# Shaping a minibinder against a flavin-nucleotide-binding protein

The target is a flavin-nucleotide-binding protein from Actinomycetota: MSDQPRAGRRARRTDVRRLPELQVHDVATLHAILDEALHASVGIQVDDQPFVLPMACARDGDHLLLHGSTGSRLMRALASGAAVCVSVTHLDGLVYARSAFESSMRYRSATVLGTATEVPAPDRLRALEVLTEHLLPGRWAELRTPLPKELAATSVLRVPLDEWSVKVSTGFSEDPDEDLHQRVWAGVVPLRTVLDAPVDAPDLDPGLPAPAHVRERRLPG

Our starting minibinder has 92 residues: MSFADALNFAFDRALASGELTESEREQLEEYQEELQESRKQLGEEEFKLLVTAIAADSADKAGSDLTEDDLAGMPHEELGATFVKFAIVQIR

Folding the sequences together gives this model.
Amino acid sequence: MSDQPRAGRRARRTDVRRLPELQVHDVATLHAILDEALHASVGIQVDDQPFVLPMACARDGDHLLLHGSTGSRLMRALASGAAVCVSVTHLDGLVYARSAFESSMRYRSATVLGTATEVPAPDRLRALEVLTEHLLPGRWAELRTPLPKELAATSVLRVPLDEWSVKVSTGFSEDPDEDLHQRVWAGVVPLRTVLDAPVDAPDLDPGLPAPAHVRERRLPG
Amino acid sequence: MSFADALNFAFDRALASGELTESEREQLEEYQEELQESRKQLGEEEFKLLVTAIAADSADKAGSDLTEDDLAGMPHEELGATFVKFAIVQIR
Repeated sequence: MSDQPRAGRRARRTDVRRLPELQVHDVATLHAILDEALHASVGIQVDDQPFVLPMACARDGDHLLLHGSTGSRLMRALASGAAVCVSVTHLDGLVYARSAFESSMRYRSATVLGTATEVPAPDRLRALEVLTEHLLPGRWAELRTPLPKELAATSVLRVPLDEWSVKVSTGFSEDPDEDLHQRVWAGVVPLRTVLDAPVDAPDLDPGLPAPAHVRERRLPG
Repeated sequence: MSFADALNFAFDRALASGELTESEREQLEEYQEELQESRKQLGEEEFKLLVTAIAADSADKAGSDLTEDDLAGMPHEELGATFVKFAIVQIR
């Protein structure tokens, strides 16, 4: 199935020009990067000023859902069909080379270009469920149904996954031969994101333990 | 009868029933008011879709076999009564 990428202008905007060997064209890799992310950095331009906003994210098929607390001016710009750049990066390691120039990081990065639009009111409950289950797997069934006023106050944006690029950097430093004799350590220090033990809310009734889906949760990696 | 009218009738009937505690009655009255406010912001069809989605989620959490398609196919009076029934379950 080749929806990826359509020839022409969009593929060119997202092509990796520096170190093109790091670019990955496989949509399954895009999906994995987005599905492992809990938030994204969302770029937008308003009145000739760029802004970058952190937003919760969840992939829903061939769209990315976005939700966040933002001022009404920026929210209106996003909801009105603004052009956006969505960036997700997972840092997987620090690469210590024998020179500063060759030192780098291991990472998996996705960039999505497109137009953000607001999920209409009748679809908002399902969108909120997708976001909630992505952030807090197993939680939706335990929670009361959202109130009409809460849904009215909830804004969820979506961006189609039509125009994107993925860059993946792995491995060790690529030191030139003349540097291999340097007496300096070279290698990789892996990075991971982990969940710590849950901390009870200060207003929690006594005797309500964290459920198994909270206590046993692990992040990929 | 419009769906919004049928829903309000179902709320009014439950509130008049004498089967609610004072706390439950107050919560149900507030819920009715919130839906009336939502109706002001949405057209009739969008409002019915919103209420149907809420009812379907409430039904699922209550362990009911009713699907969203089942709810969407109900006559207005029946859907309104079903919605209010599950609203009370959630309050309790």

The site spans target helix residues from A121 to A152 and a loop from L143 to L147. Binder helix 2 lies against P148 and K149, while helix 3 runs from P122 past L151 to W140 and T145. Every residue numbered above 100 here is the target's, and the rest are the binder's.

All structures and binding effects here are computed; none is measured. Each candidate mutates the reference, our best design so far.

## The faces of helices 2 and 3

Is E34→W going to bind the target worse? Yes, it is predicted to. E34 rests against K149 and forms a salt bridge with it, whereas the candidate has no reliable pose. Tryptophan may simply be too bulky here.

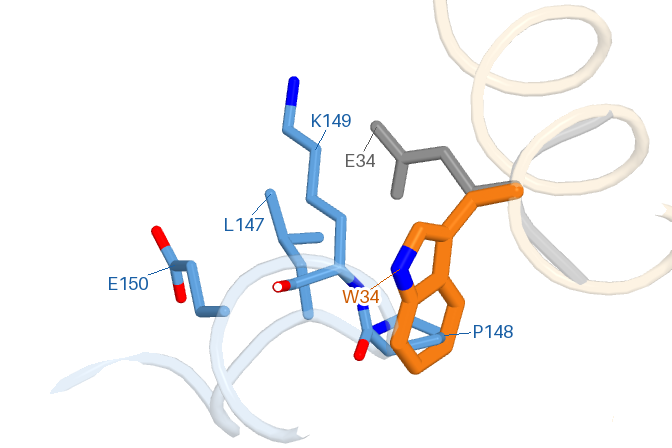
E34→W overlaid on the reference pose near target P148 and K149, with the old side chain gray, the new orange and target residues blue. Dashes in these pictures mark polar contacts in a single prediction; a bond that most other predictions lack is treated as absent in the text.

How does I54→S change affinity? It lowers the predicted affinity. I54 sits against L151, and with serine the binder cannot be placed confidently. A small polar group is probably a poor partner for that leucine.

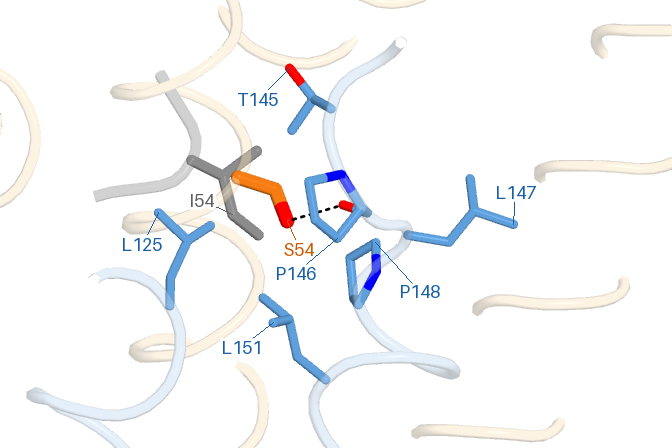
I54→S near target L125, P148 and L151.

True or false: E46→R/L50→F binds about as well as the reference? False; it is predicted to bind worse. E46 leans on P122, and L50 grazes A121 and L151. The candidate's pose is uncertain, and we cannot divide the blame between its mutations.

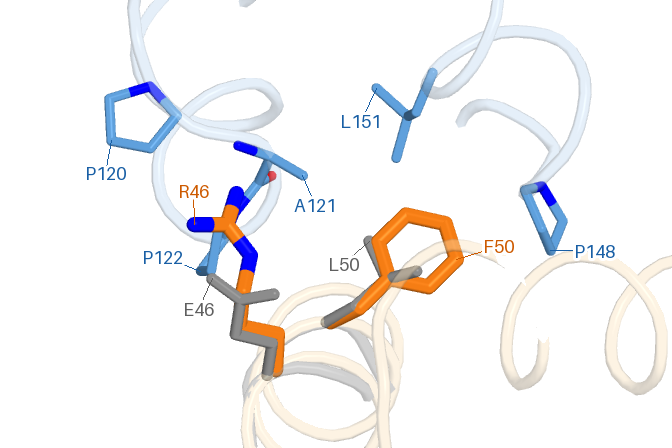
E46→R/L50→F overlaid on the reference pose near target A121, P122 and L151.

Where does D57→Q stand relative to the reference? Behind it in predicted binding. D57 touches L125 and hydrogen-bonds to W140 and T145. Glutamine yields no dependable pose, perhaps because a longer, neutral side chain fits those partners poorly.

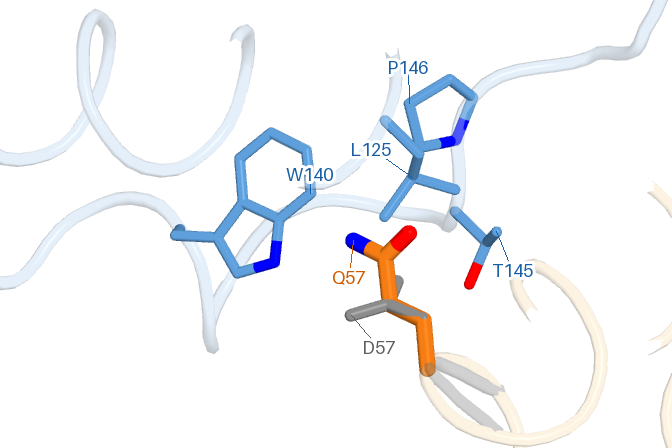
D57→Q overlaid on the reference pose near target L125, W140 and T145.

## Beside target T145 and P122

Does S58→L still hold the target as well as before? Yes, and the prediction is far better. Serine's hydrogen bond to T145 gives way to leucine packing against it. Threonine has a methyl group as well as a hydroxyl, so burying nonpolar surface plausibly pays more here. This candidate becomes the reference.

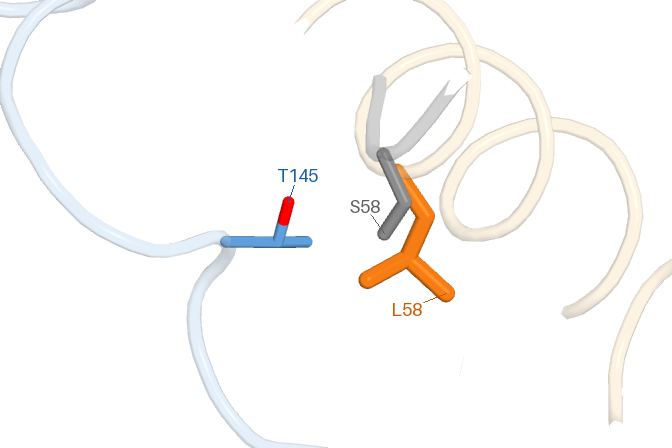
S58→L beside target T145.

Will L58→V bind worse? Yes, far worse, by prediction. Valine still touches T145, but Y31 leaves L147, Q90 leaves R144, and E34 loses its hydrogen bond to the K149 backbone. The shorter, beta-branched side chain seems to seat the whole binder less well.

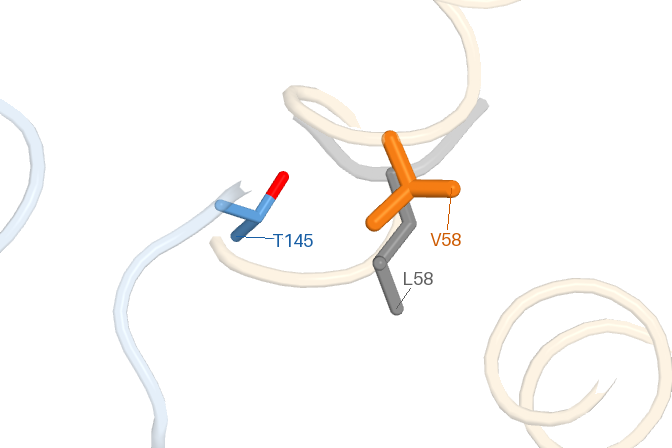
L58→V beside target T145.

What does E46→D do to affinity? It is expected to lower it. Both acids contact P122. Elsewhere, E30 comes to rest against K149, while E34 loses its salt bridge and hydrogen bond to that residue, so shortening the side chain may shift the binder.

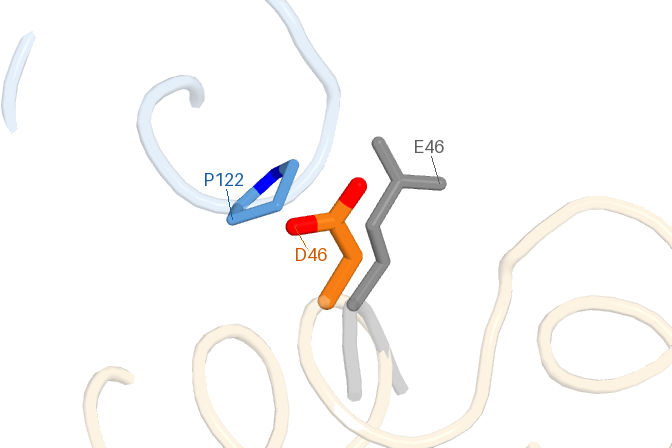
E46→D beside target P122.

## Helix 3 from target A121 to E129

Suppose we claim that L50→Y/D60→R and the reference bind about equally: true or false? False; the candidate is predicted to bind better. Y50 settles against A121, which leucine only brushes, and R60 forms a salt bridge with E129, where aspartate has no steady partner. E30 gains packing against K149, though E34 loses its polar links to K149 and Q90 its hydrogen bond to T145. Either mutation could be helping, and both enter the reference.

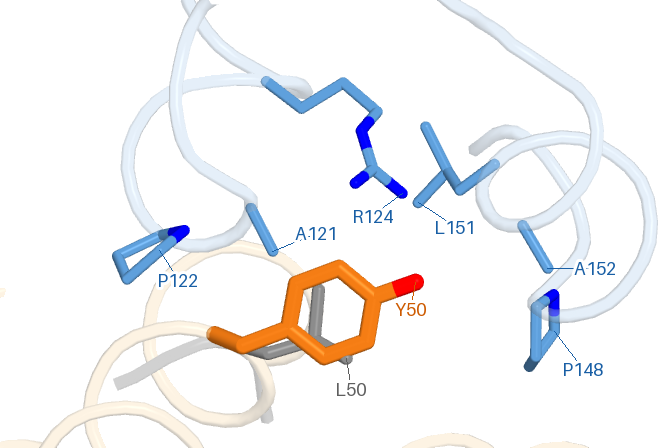
L50→Y near target A121, R124 and L151.

Where would you place Y50→F against this reference? Far behind in predicted binding. Removing just the hydroxyl leaves the ring without steady target contact, while E34 parts from P148 and D57 from L125. The hydroxyl may help position the ring, although no hydrogen bond from it appears among the contacts.

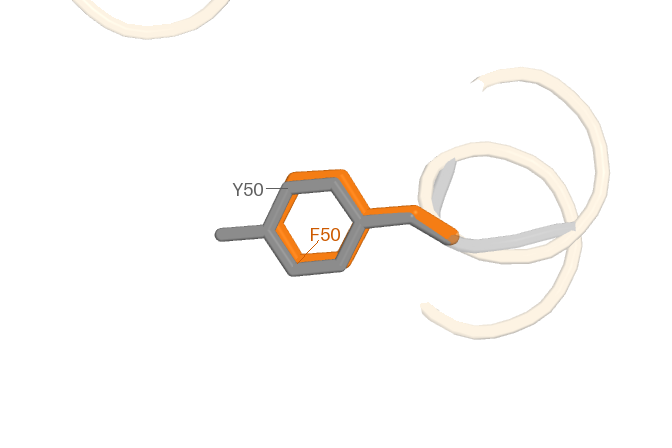
Y50→F with the reference binder overlaid on the new pose and no target residue close enough to draw.

Does D57→Y keep as good a hold on the target? No, its computed hold is far weaker. Tyrosine replaces a close approach of like charges with a hydrogen bond to E129, but gives up those to W140 and T145. L58 also loses its backbone hydrogen bond to T145, and K61 trades W140 for the A141 backbone. The large ring probably disrupts this polar network.

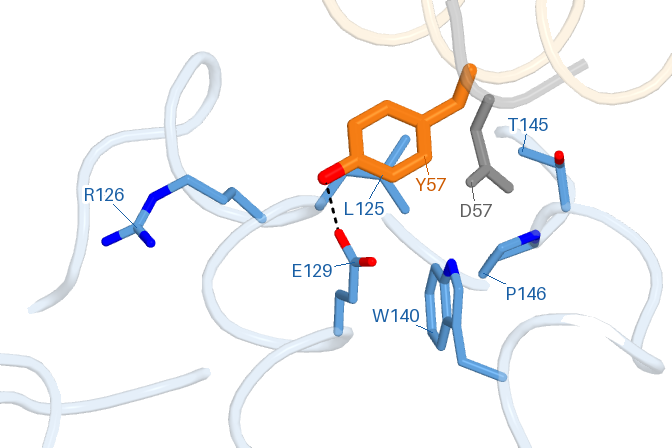
D57→Y near target L125, E129, W140 and T145.

Is D57→N/R60→I going to bind worse? Yes, that is the prediction. Asparagine keeps the hydrogen bond to T145 but loses W140, against which K61 also stops packing. Isoleucine cannot replace arginine's salt bridge to E129. Either mutation could account for the decline.

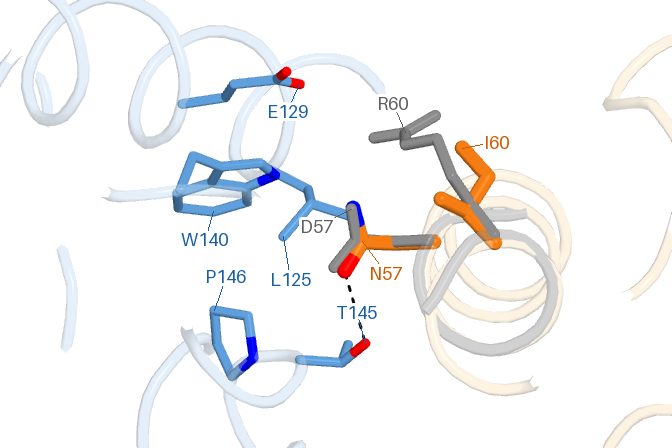
D57→N/R60→I near target E129, W140 and T145.

How does Y50→D affect affinity? The computed affinity falls sharply. Aspartate hardly reaches A121. E34 regains its salt bridge and Q90 its hydrogen bond, but E30 and Y31 lose packing, and L58 its backbone hydrogen bond. A short acid apparently cannot stand in for the ring on this nonpolar patch.

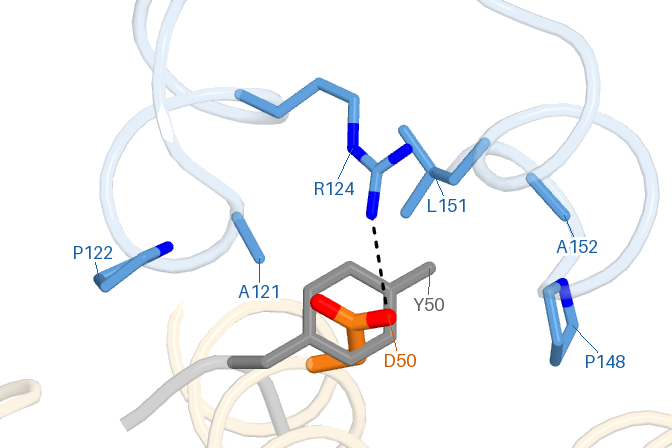
Y50→D near target A121, P122 and L151.

## Around target P148 to A152

True or false: E34→A leaves binding about where it is? False; predicted binding improves, making this the reference. Alanine keeps the packing against P148 and K149, and glutamate's salt bridge is already absent in the design it replaces. Y50 gains contact with L151, though E30 packs less against K149 and D57 leaves L125. Given the tryptophan result, a small, helix-favoring residue seems to fit best.

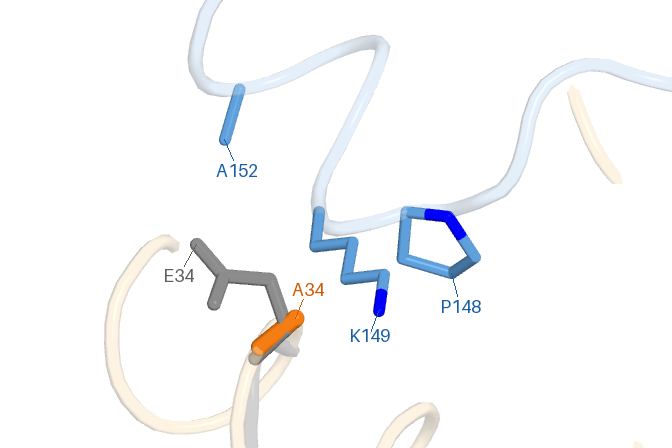
E34→A near target P148, K149 and A152.

Where does Y50→T fall relative to the reference? Its modelled binding is behind. Tyrosine now spans A121 and L151, whereas threonine only skims A121 and P122, presumably for lack of reach.

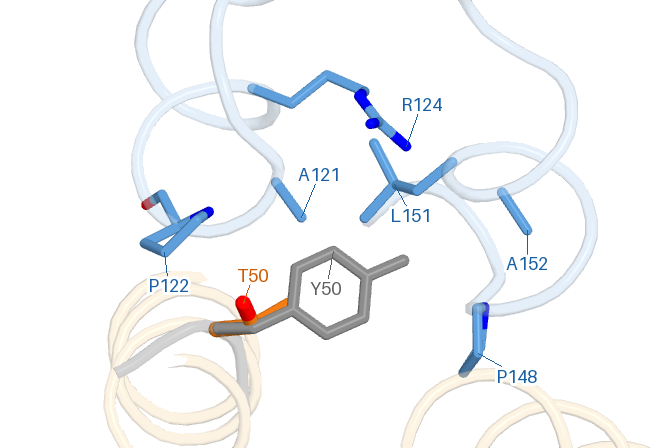
Y50→T near target A121, P122 and L151.

Does L35→M/S38→V hold on as well as before? No, it is predicted to hold less well. Methionine meets P148 as leucine does, and valine, like serine, only grazes A152. Farther off, K61 loses contact with R144. The local contacts do not explain the decline.

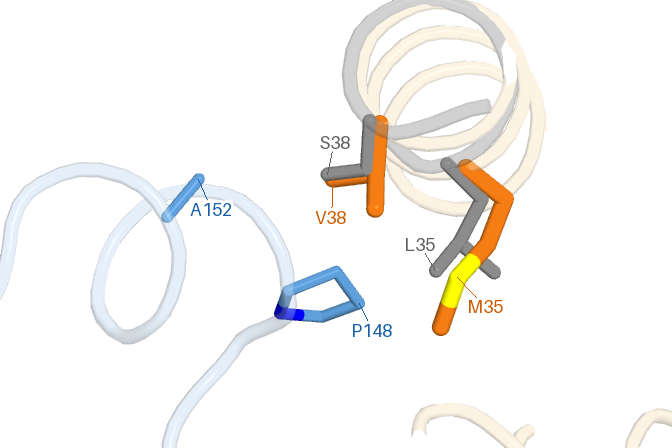
L35→M/S38→V near target P148 and A152.

Will S38→T bind worse? No, about equally, by prediction. Both side chains carry a hydroxyl and scarcely meet A152, so the target probably sees little difference. The reference keeps serine.

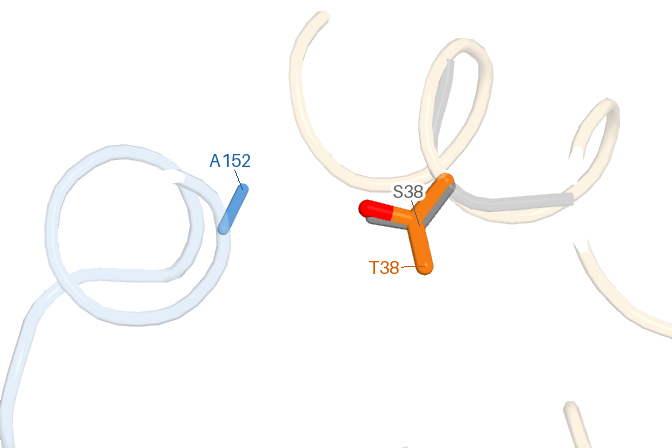
S38→T beside target A152.

## Charged neighbors at target K149, R124 and E129

How does E30→D/S38→R change affinity? The predicted affinity drops. D30 preserves the salt bridge to K149, while position 38 goes from brushing A152 to placing a positive charge near R124. Repulsion is a plausible cause, though neither mutation is tested alone.

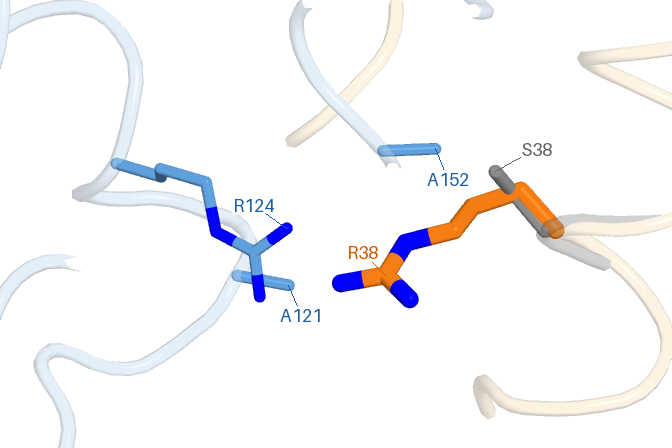
S38→R near target A121, R124 and A152.

Is it true that D57→H binds about as well as the reference? No, it is predicted to bind worse. Histidine keeps the hydrogen bonds to W140 and T145 and adds contact with L125. Yet Y50 leaves L151, L58 loses its backbone hydrogen bond, and K61 stops packing against W140 while bonding to the A141 backbone. Accommodating the ring may cost its neighbors their fit.

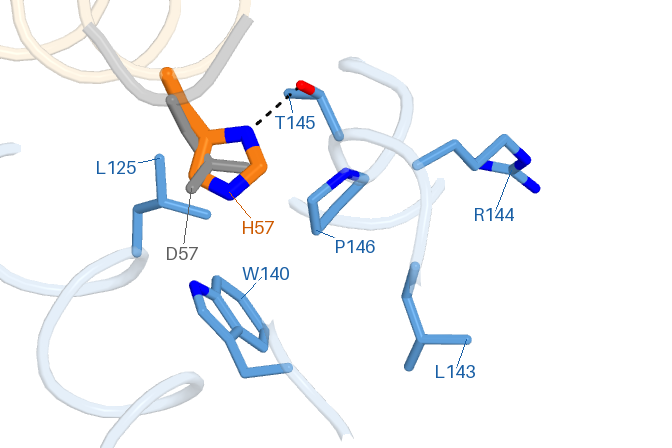
D57→H near target L125, W140 and T145.

## The whole interface

The best design carries E34→A/L50→Y/S58→L/D60→R and is predicted to bind far better than the start, with a confidently modelled interface.

Its sequence is: MSFADALNFAFDRALASGELTESEREQLEEYQEALQESRKQLGEEEFKLYVTAIAADLARKAGSDLTEDDLAGMPHEELGATFVKFAIVQIR

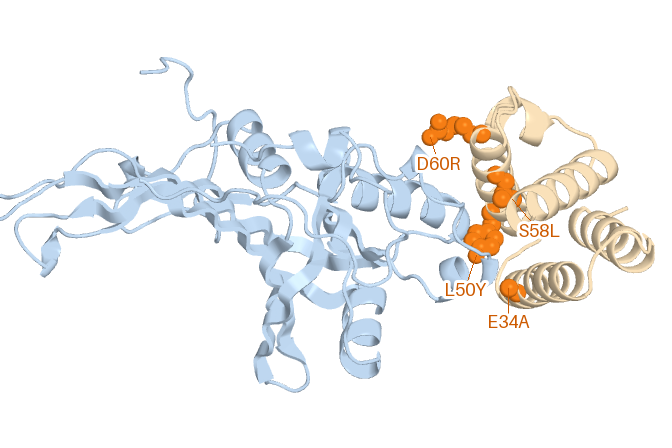
The final complex, with the target pale blue, the binder pale orange and side chains that differ from the start as orange spheres.

What does this target want from a binder? The predictions favor close packing along helix 3: leucine at 58 against T145, isoleucine at 54 against L151, and tyrosine, hydroxyl included, at 50 across A121 and L151. Beside these they favor a compact polar network, with aspartate at 57 bonding to W140 and T145 despite nearby E129. K61 bonds to the target backbone there, and arginine at 60 may help, although it is never tested alone and its salt bridge is not among the final contacts.

On helix 2, the predictions favor alanine at 34, with Y31 and L35 covering P148 and an acid at 30 facing K149. Position 38 accepts serine or threonine, and at 46 on helix 3, glutamate fares better than aspartate. The predictions argue against tryptophan at 34, short side chains at 50, 54 or 58, phenylalanine at 50, rings or glutamine at 57 and, more tentatively, a positive charge beside R124.